# Tuning a minibinder against SepF

The target was the cell division protein SepF from an unclassified Candidatus Bathyarchaeota archaeon.

Target sequence: MIYVKALSIQDLSDLNHIKAEFNQGNIIILKVTPLAKKNLDDVKKAISYLTSCVREAGGDIARLGEERVLITPPSVKIWKKDSQPRESSGSISI

Starting 65-residue minibinder: GPPVSQKTIAQIFELVGLVPVTEETVINKILRLRGDGSPKMRRRVRRKVRRALDDPSAVLEVEVQ

Here is the predicted structure of the unmutated complex.
């Protein structure tokens, strides 16, 4: 089962939890606003760190709106790109 | 502390090179994972995604087929 989790980052120490959720194969919607209110440079550090970790693992990271990022695991990327004709057409009506 | 606007955060996103996506991108990923792209399911998923965007503690469960 894959979860889509809404998280926020309040300081750089939260990065360990966010990485752990990503490593569990979850999709993360991350609000960066609490960290940005404390230190804008920390937002750059956090996103650079997450980008490296996520992309090295084969996942993806993107901007979602004005104050959030979307983080997707490699398992979702593999499943979503394999177009459905195999499974959907094999089991269910045509 | 200093006031923080959405435009300031957006400038950081551009600086670090993040490609923009929309809430529709999230909705589409969820519908593909569920294997159900019906208009009724899309409306339900959109509602849940908007609630998750409004509540940073929200958790959505997505069953993978």
């Amino acid at each position: 089962m894959i979860y889509v989790k809404a998280l926020s980052i309040q300081d750089l120490s939260d990065l360990n939890h966010i990485k752990a959720e990503f490593n569990q194969g979850n999709i993360i919607i991350l609000k960066v606003t609490p960290l940005a209110k404390k230190n804008l440079d920390d937002v750059k550090k956090a996103i650079s760190y997450l980008t490296s970790c996520v992309r090295e693992a084969g996942g993806d990271i993107a901007r979602l709106g004005e104050e959030r990022v979307l983080i997707t695991p490699p398992s979702v990327k593999i499943w979503k790109k394999d177009s459905q004709p195999r499974e959907s057409s094999g089991s269910i009506s045509i | 502390g200093p006031p923080v606007s959405q435009k300031t955060i957006a400038q950081i996103f551009e600086l670090v090179g993040l490609v923009p996506v929309t809430e529709e991108t999230v909705i589409n990923k969820i519908l593909r994972l569920r294997g159900d792209g019906s208009p009724k399911m899309r409306r339900r998923v959109r509602r849940k995604v908007r609630r998750a965007l409004d509540d940073p503690s929200a958790v959505l469960e997505v069953e993978v087929q």

The binder's first helix and the following loop laid I9, I12, F13, V16 and L18 across a largely hydrophobic patch that included target L40, I47 and V69. Binder V21 and V26 met target L64 and L70, while binder residues 58–62 paired, backbone to backbone, with the target's first strand.

All structures and effects described here came from computation, not from experiment. Each mutant was compared with the incumbent, the best design up to that point.

## Q6→S

Q6→S was predicted to leave binding essentially unchanged. Serine kept glutamine's hydrogen bond to target E67 and its contact with target E66, suggesting that a shorter polar side chain sufficed in this loop. The starting design remained the incumbent.

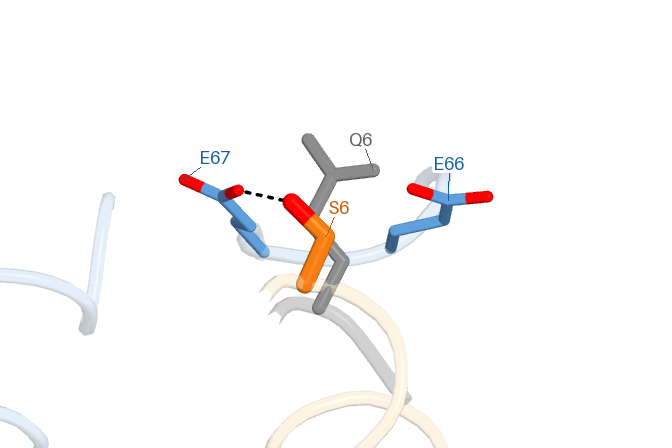
Q6→S beside target E66 and E67, with the old side chain gray, the new one orange and target residues blue. Only one of the repeated predictions is pictured each time, with dashes for its possible hydrogen bonds; the discussion ignores those that don't recur across predictions.

## P20→Q

With P20→Q, predicted stability hardly moved. The loop proline had only grazed target R63. Glutamine rested against it more fully, but binder I12 lost contact with target L40, and the substitution was not kept.

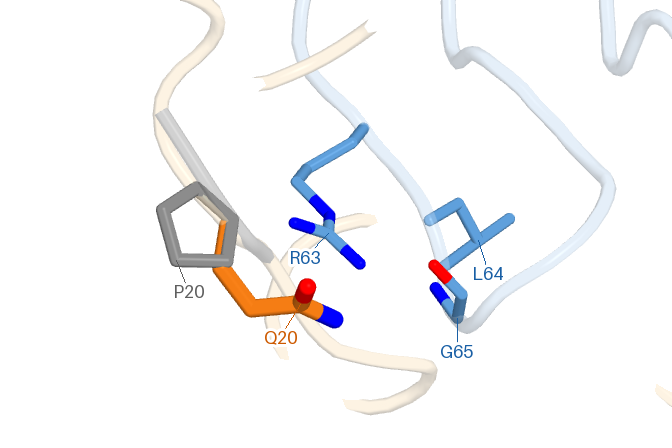
P20→Q near target R63, L64 and G65.

## L18→M and E23→L

The mutant carrying L18→M and E23→L was predicted to bind about as well as the incumbent, which stayed. Methionine, also hydrophobic, retained leucine's partners, including target I47, I61 and V69. Binder position 23 merely brushed target L64, whether charged or nonpolar.

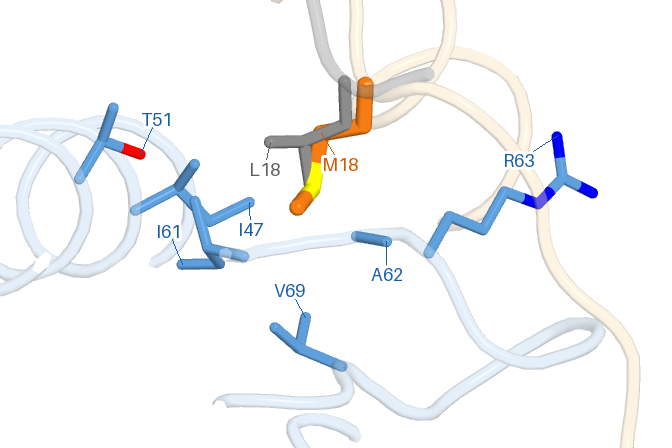
L18→M among target I47, I61, R63 and V69.

## I30→Y and L53→W

Together, I30→Y and L53→W were predicted to destabilize the complex severely. Tyrosine still met target V4, while tryptophan traded target I29 for L64. The larger rings may have fitted poorly where aliphatic side chains had sat, though neither substitution was tested alone.

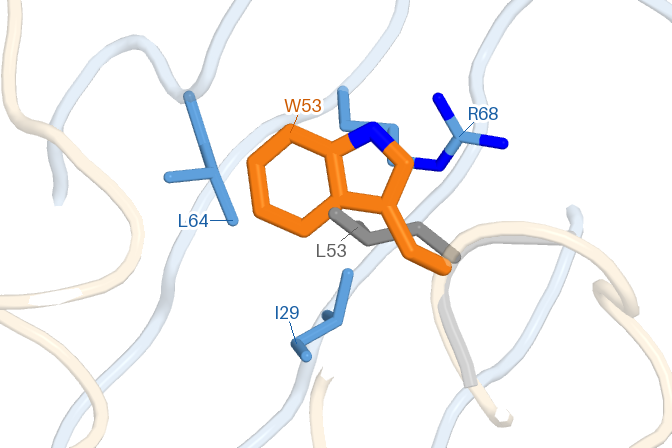
L53→W with target I29, L64 and R68.

## K29→R and R32→K

Combining K29→R with R32→K made little difference to predicted binding, and neither was retained. The new arginine formed a salt bridge with target D60 and a hydrogen bond to target T72, while binder position 32 remained without a steady partner. Backbone hydrogen bonds to target V4 and A6 disappeared, perhaps offsetting the gains.

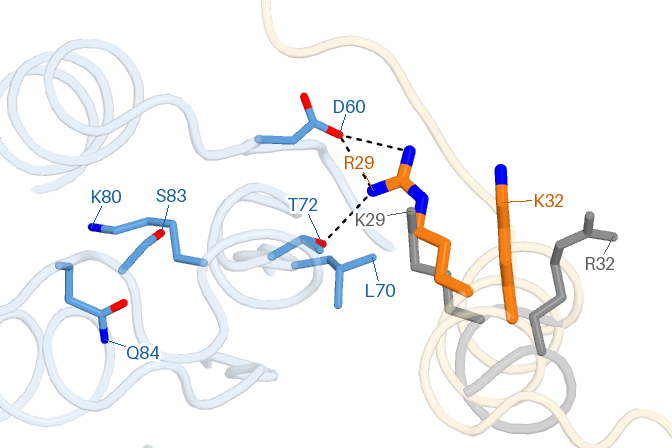
K29→R and R32→K with target D60, L70 and T72.

## L60→F

L60→F was predicted to stabilize the complex greatly, and this mutant became the incumbent. Like leucine, phenylalanine lay against target V4 and shared a backbone hydrogen bond with it. The unchanged contacts did not explain the gain, although the ring may have covered the target's strand more snugly.

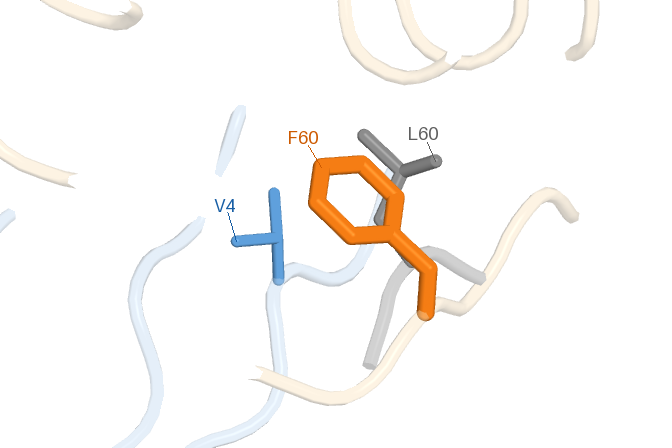
L60→F against target V4.

## S57→G

On this new background, S57→G was predicted to be neutral and was not carried forward. Glycine made a backbone hydrogen bond with target A6, which serine had only skimmed. Glycine allows unusual backbone angles, but ordering a more flexible loop may have cancelled the benefit.

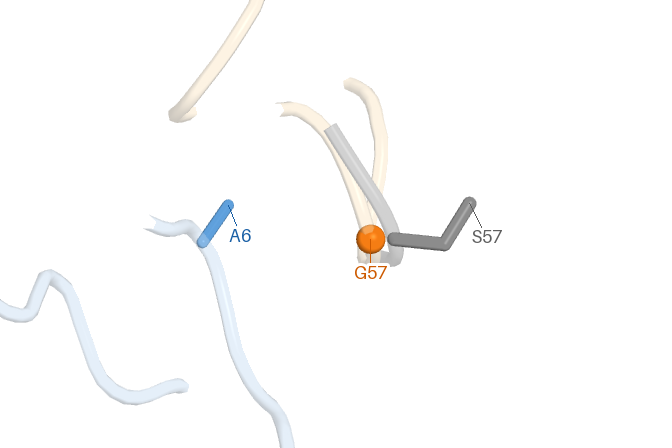
S57→G next to target A6.

## A58→L

The A58→L mutant was predicted to bind worse. Its backbone hydrogen bond to target A6 survived, and the larger side chain found no new partner. The contacts left the penalty at this loop position unexplained.

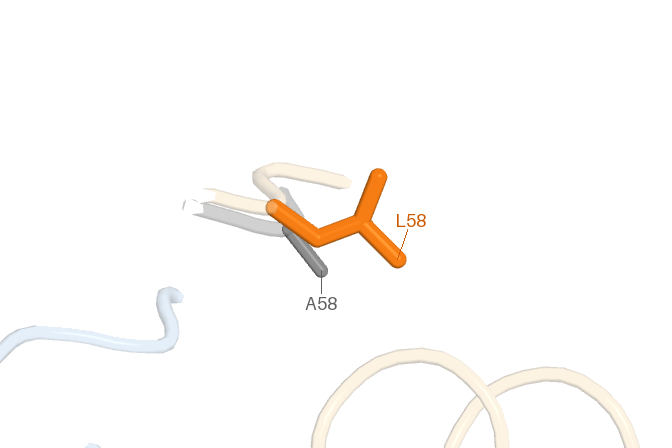
A58→L, with the old binder overlaid on the new pose and no target residue close enough to draw.

## F13→K and L53→F

Predicted binding worsened with F13→K and L53→F. Binder F13 had spanned a surface including target V32, I47, R63 and V69. Lysine kept only target R63, placing like charges together. Lost hydrophobic packing and repulsion plausibly hurt, though binder F53, now touching target L64 and R68, could have contributed.

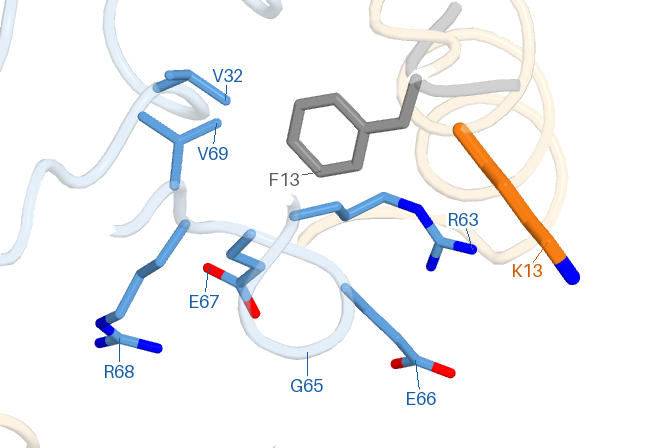
F13→K among target V32, R63, E67 and V69.

## K7→M and K29→N

K7→M with K29→N was predicted to bind better, and both joined F60 in the incumbent. Methionine lightly touched target L40, where lysine had made no steady contact. In the previous incumbent, binder K29 had lain along target V76, K77 and I78, hydrogen-bonding to the K77 backbone; asparagine kept only the I78 contact. Removing positive charge near target lysines may have helped, but the credit belonged to the pair.

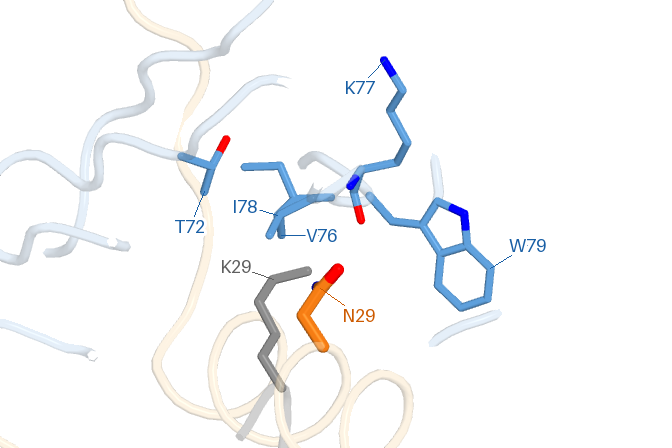
K29→N beside target V76, K77 and I78.

## I9→P and N29→L

The pairing of I9→P and N29→L was predicted to stabilize the complex further, giving a new incumbent. Proline exchanged target A36 for L40, and neighboring binder A10 gained a backbone hydrogen bond with target E66. Proline often suits the start of a helix and may have steadied this one. Leucine replaced asparagine's packing against target I78 with light contacts extending to target I27, L70 and V76. Their separate contributions were unresolved.

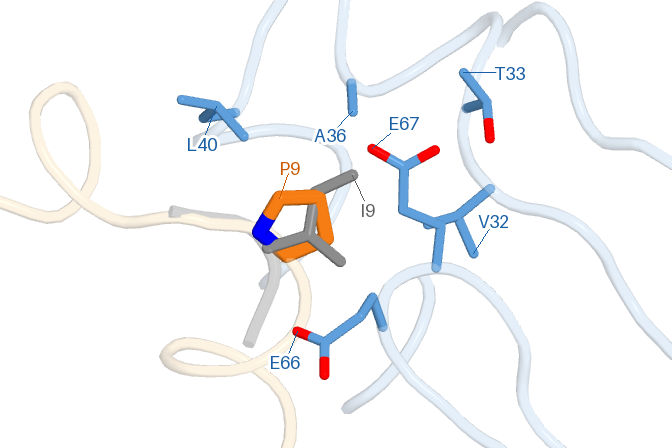
I9→P near target V32, A36, L40 and E66.

## V16→W and V64→M

Introducing V16→W and V64→M was predicted to destabilize the complex. Tryptophan reached beyond target I47 to K44 and S48, while methionine kept valine's contact with target I2. Binder V4 lost its hold on target L40, D41 and K44, so the bulky ring may have disturbed nearby packing.

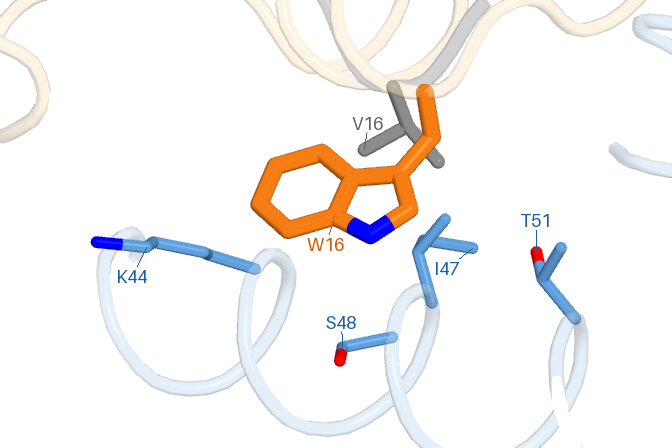
V16→W alongside target K44, I47, S48 and T51.

## P56→V and E61→I

A mutant with P56→V and E61→I was predicted to bind worse. Valine engaged target S8 and K31, where proline had made only glancing contacts, and isoleucine preserved glutamate's packing against target M1 and Y3. Losing loop rigidity or negative charge might have mattered, but the contacts showed no clear cause.

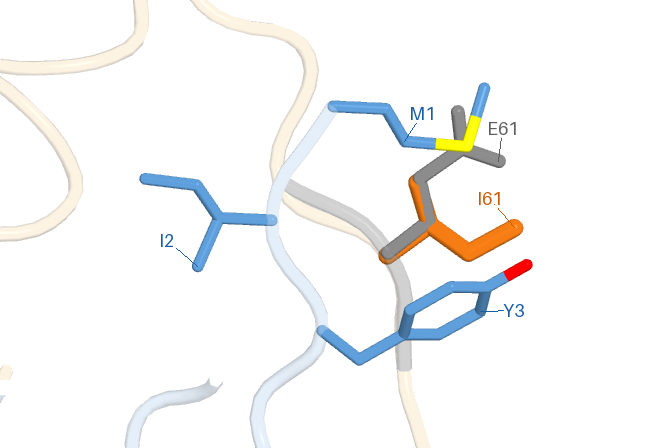
E61→I with target M1, I2 and Y3.

## V26→I

V26→I had no appreciable effect on predicted stability, so the incumbent stood. This second-helix position kept target L64 and L70 and additionally reached target I29. There appeared to be room for an extra carbon, but little reward for it.

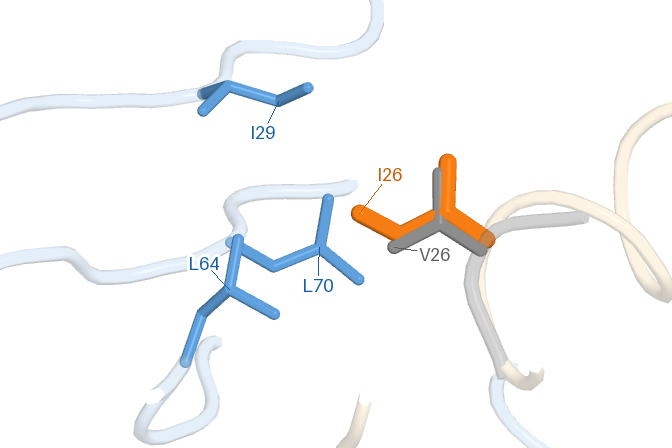
V26→I facing target I29, L64 and L70.

## A10→I and L18→M

The complex was predicted to lose stability with A10→I and L18→M. Isoleucine still touched target E66 but lacked alanine's backbone hydrogen bond to it. Methionine kept leucine's partners and added target V69. Because L18→M had appeared earlier in a neutral pair, A10→I was the likelier cause.

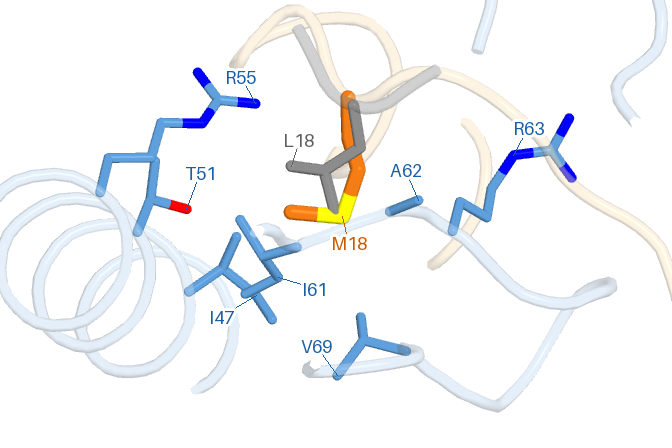
L18→M surrounded by target I47, I61, A62, R63 and V69.

## A10→L and V16→S

With A10→L and V16→S, the design was predicted to bind worse. Leucine lost both of alanine's interactions with target E66, again suggesting that bulk here disrupted the backbone hydrogen bond. Serine still met target I47, but offered a polar hydroxyl to a hydrophobic neighbor. Either substitution could have been responsible.

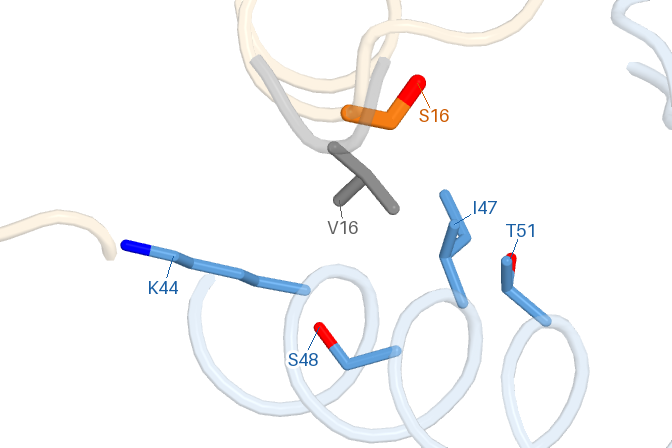
V16→S near target K44, I47 and S48.

## L53→I and F60→W

L53→I plus F60→W was predicted to destabilize the complex. Isoleucine kept target I29, L64 and R68, and tryptophan kept target V4. However, binder I30 lost target V4 and binder V59 lost target Y3. Tryptophan may have exceeded the useful size at position 60, or beta-branched isoleucine may have suited the third helix less well.

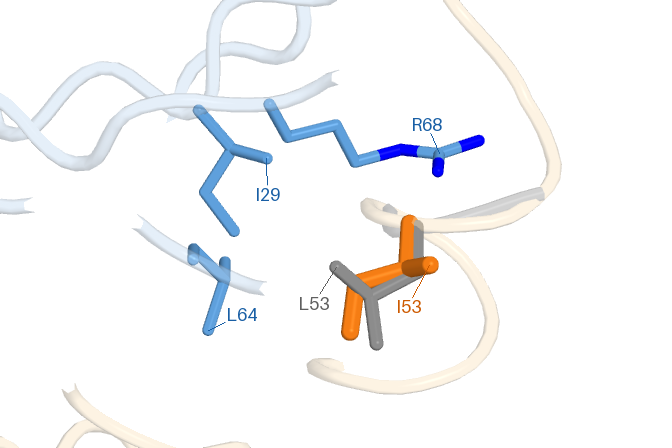
L53→I against target I29, L64 and R68.

## What SepF wanted from a binder

The best design carried K7→M, I9→P, K29→L (by way of asparagine) and L60→F, and was predicted to bind far better than the start.

Final sequence: GPPVSQMTPAQIFELVGLVPVTEETVINLILRLRGDGSPKMRRRVRRKVRRALDDPSAVFEVEVQ

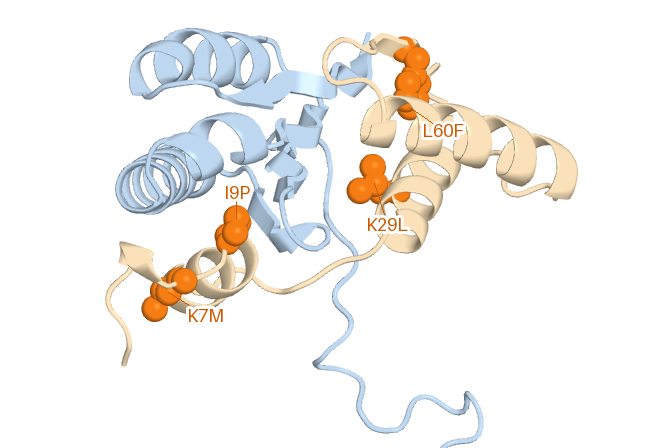
The final complex, with the target pale blue, the binder pale orange and side chains differing from the start as orange spheres.

The predictions favored hydrophobic packing framed by backbone hydrogen bonds. Binder I12, F13, V16 and L18 covered the patch around target V43 and I47, while binder V21, V26 and L53 gathered around target L64. The binder's backbone paired with target I2, V4, A6, R63 and E66.

The clearest preference was for phenylalanine at binder position 60. Paired substitutions more tentatively favored proline at 9, small alanine at 10, an aromatic ring at 13, valine at 16, leucine at 53 and uncharged residues at 7 and 29. The predictions argued against lysine facing target R63, leucine at binder position 58 and, less certainly, added bulk at 10, 16, 30 and 53 or tryptophan at 60. They favored side chains that fitted without disturbing their neighbors over those that simply touched more of the target.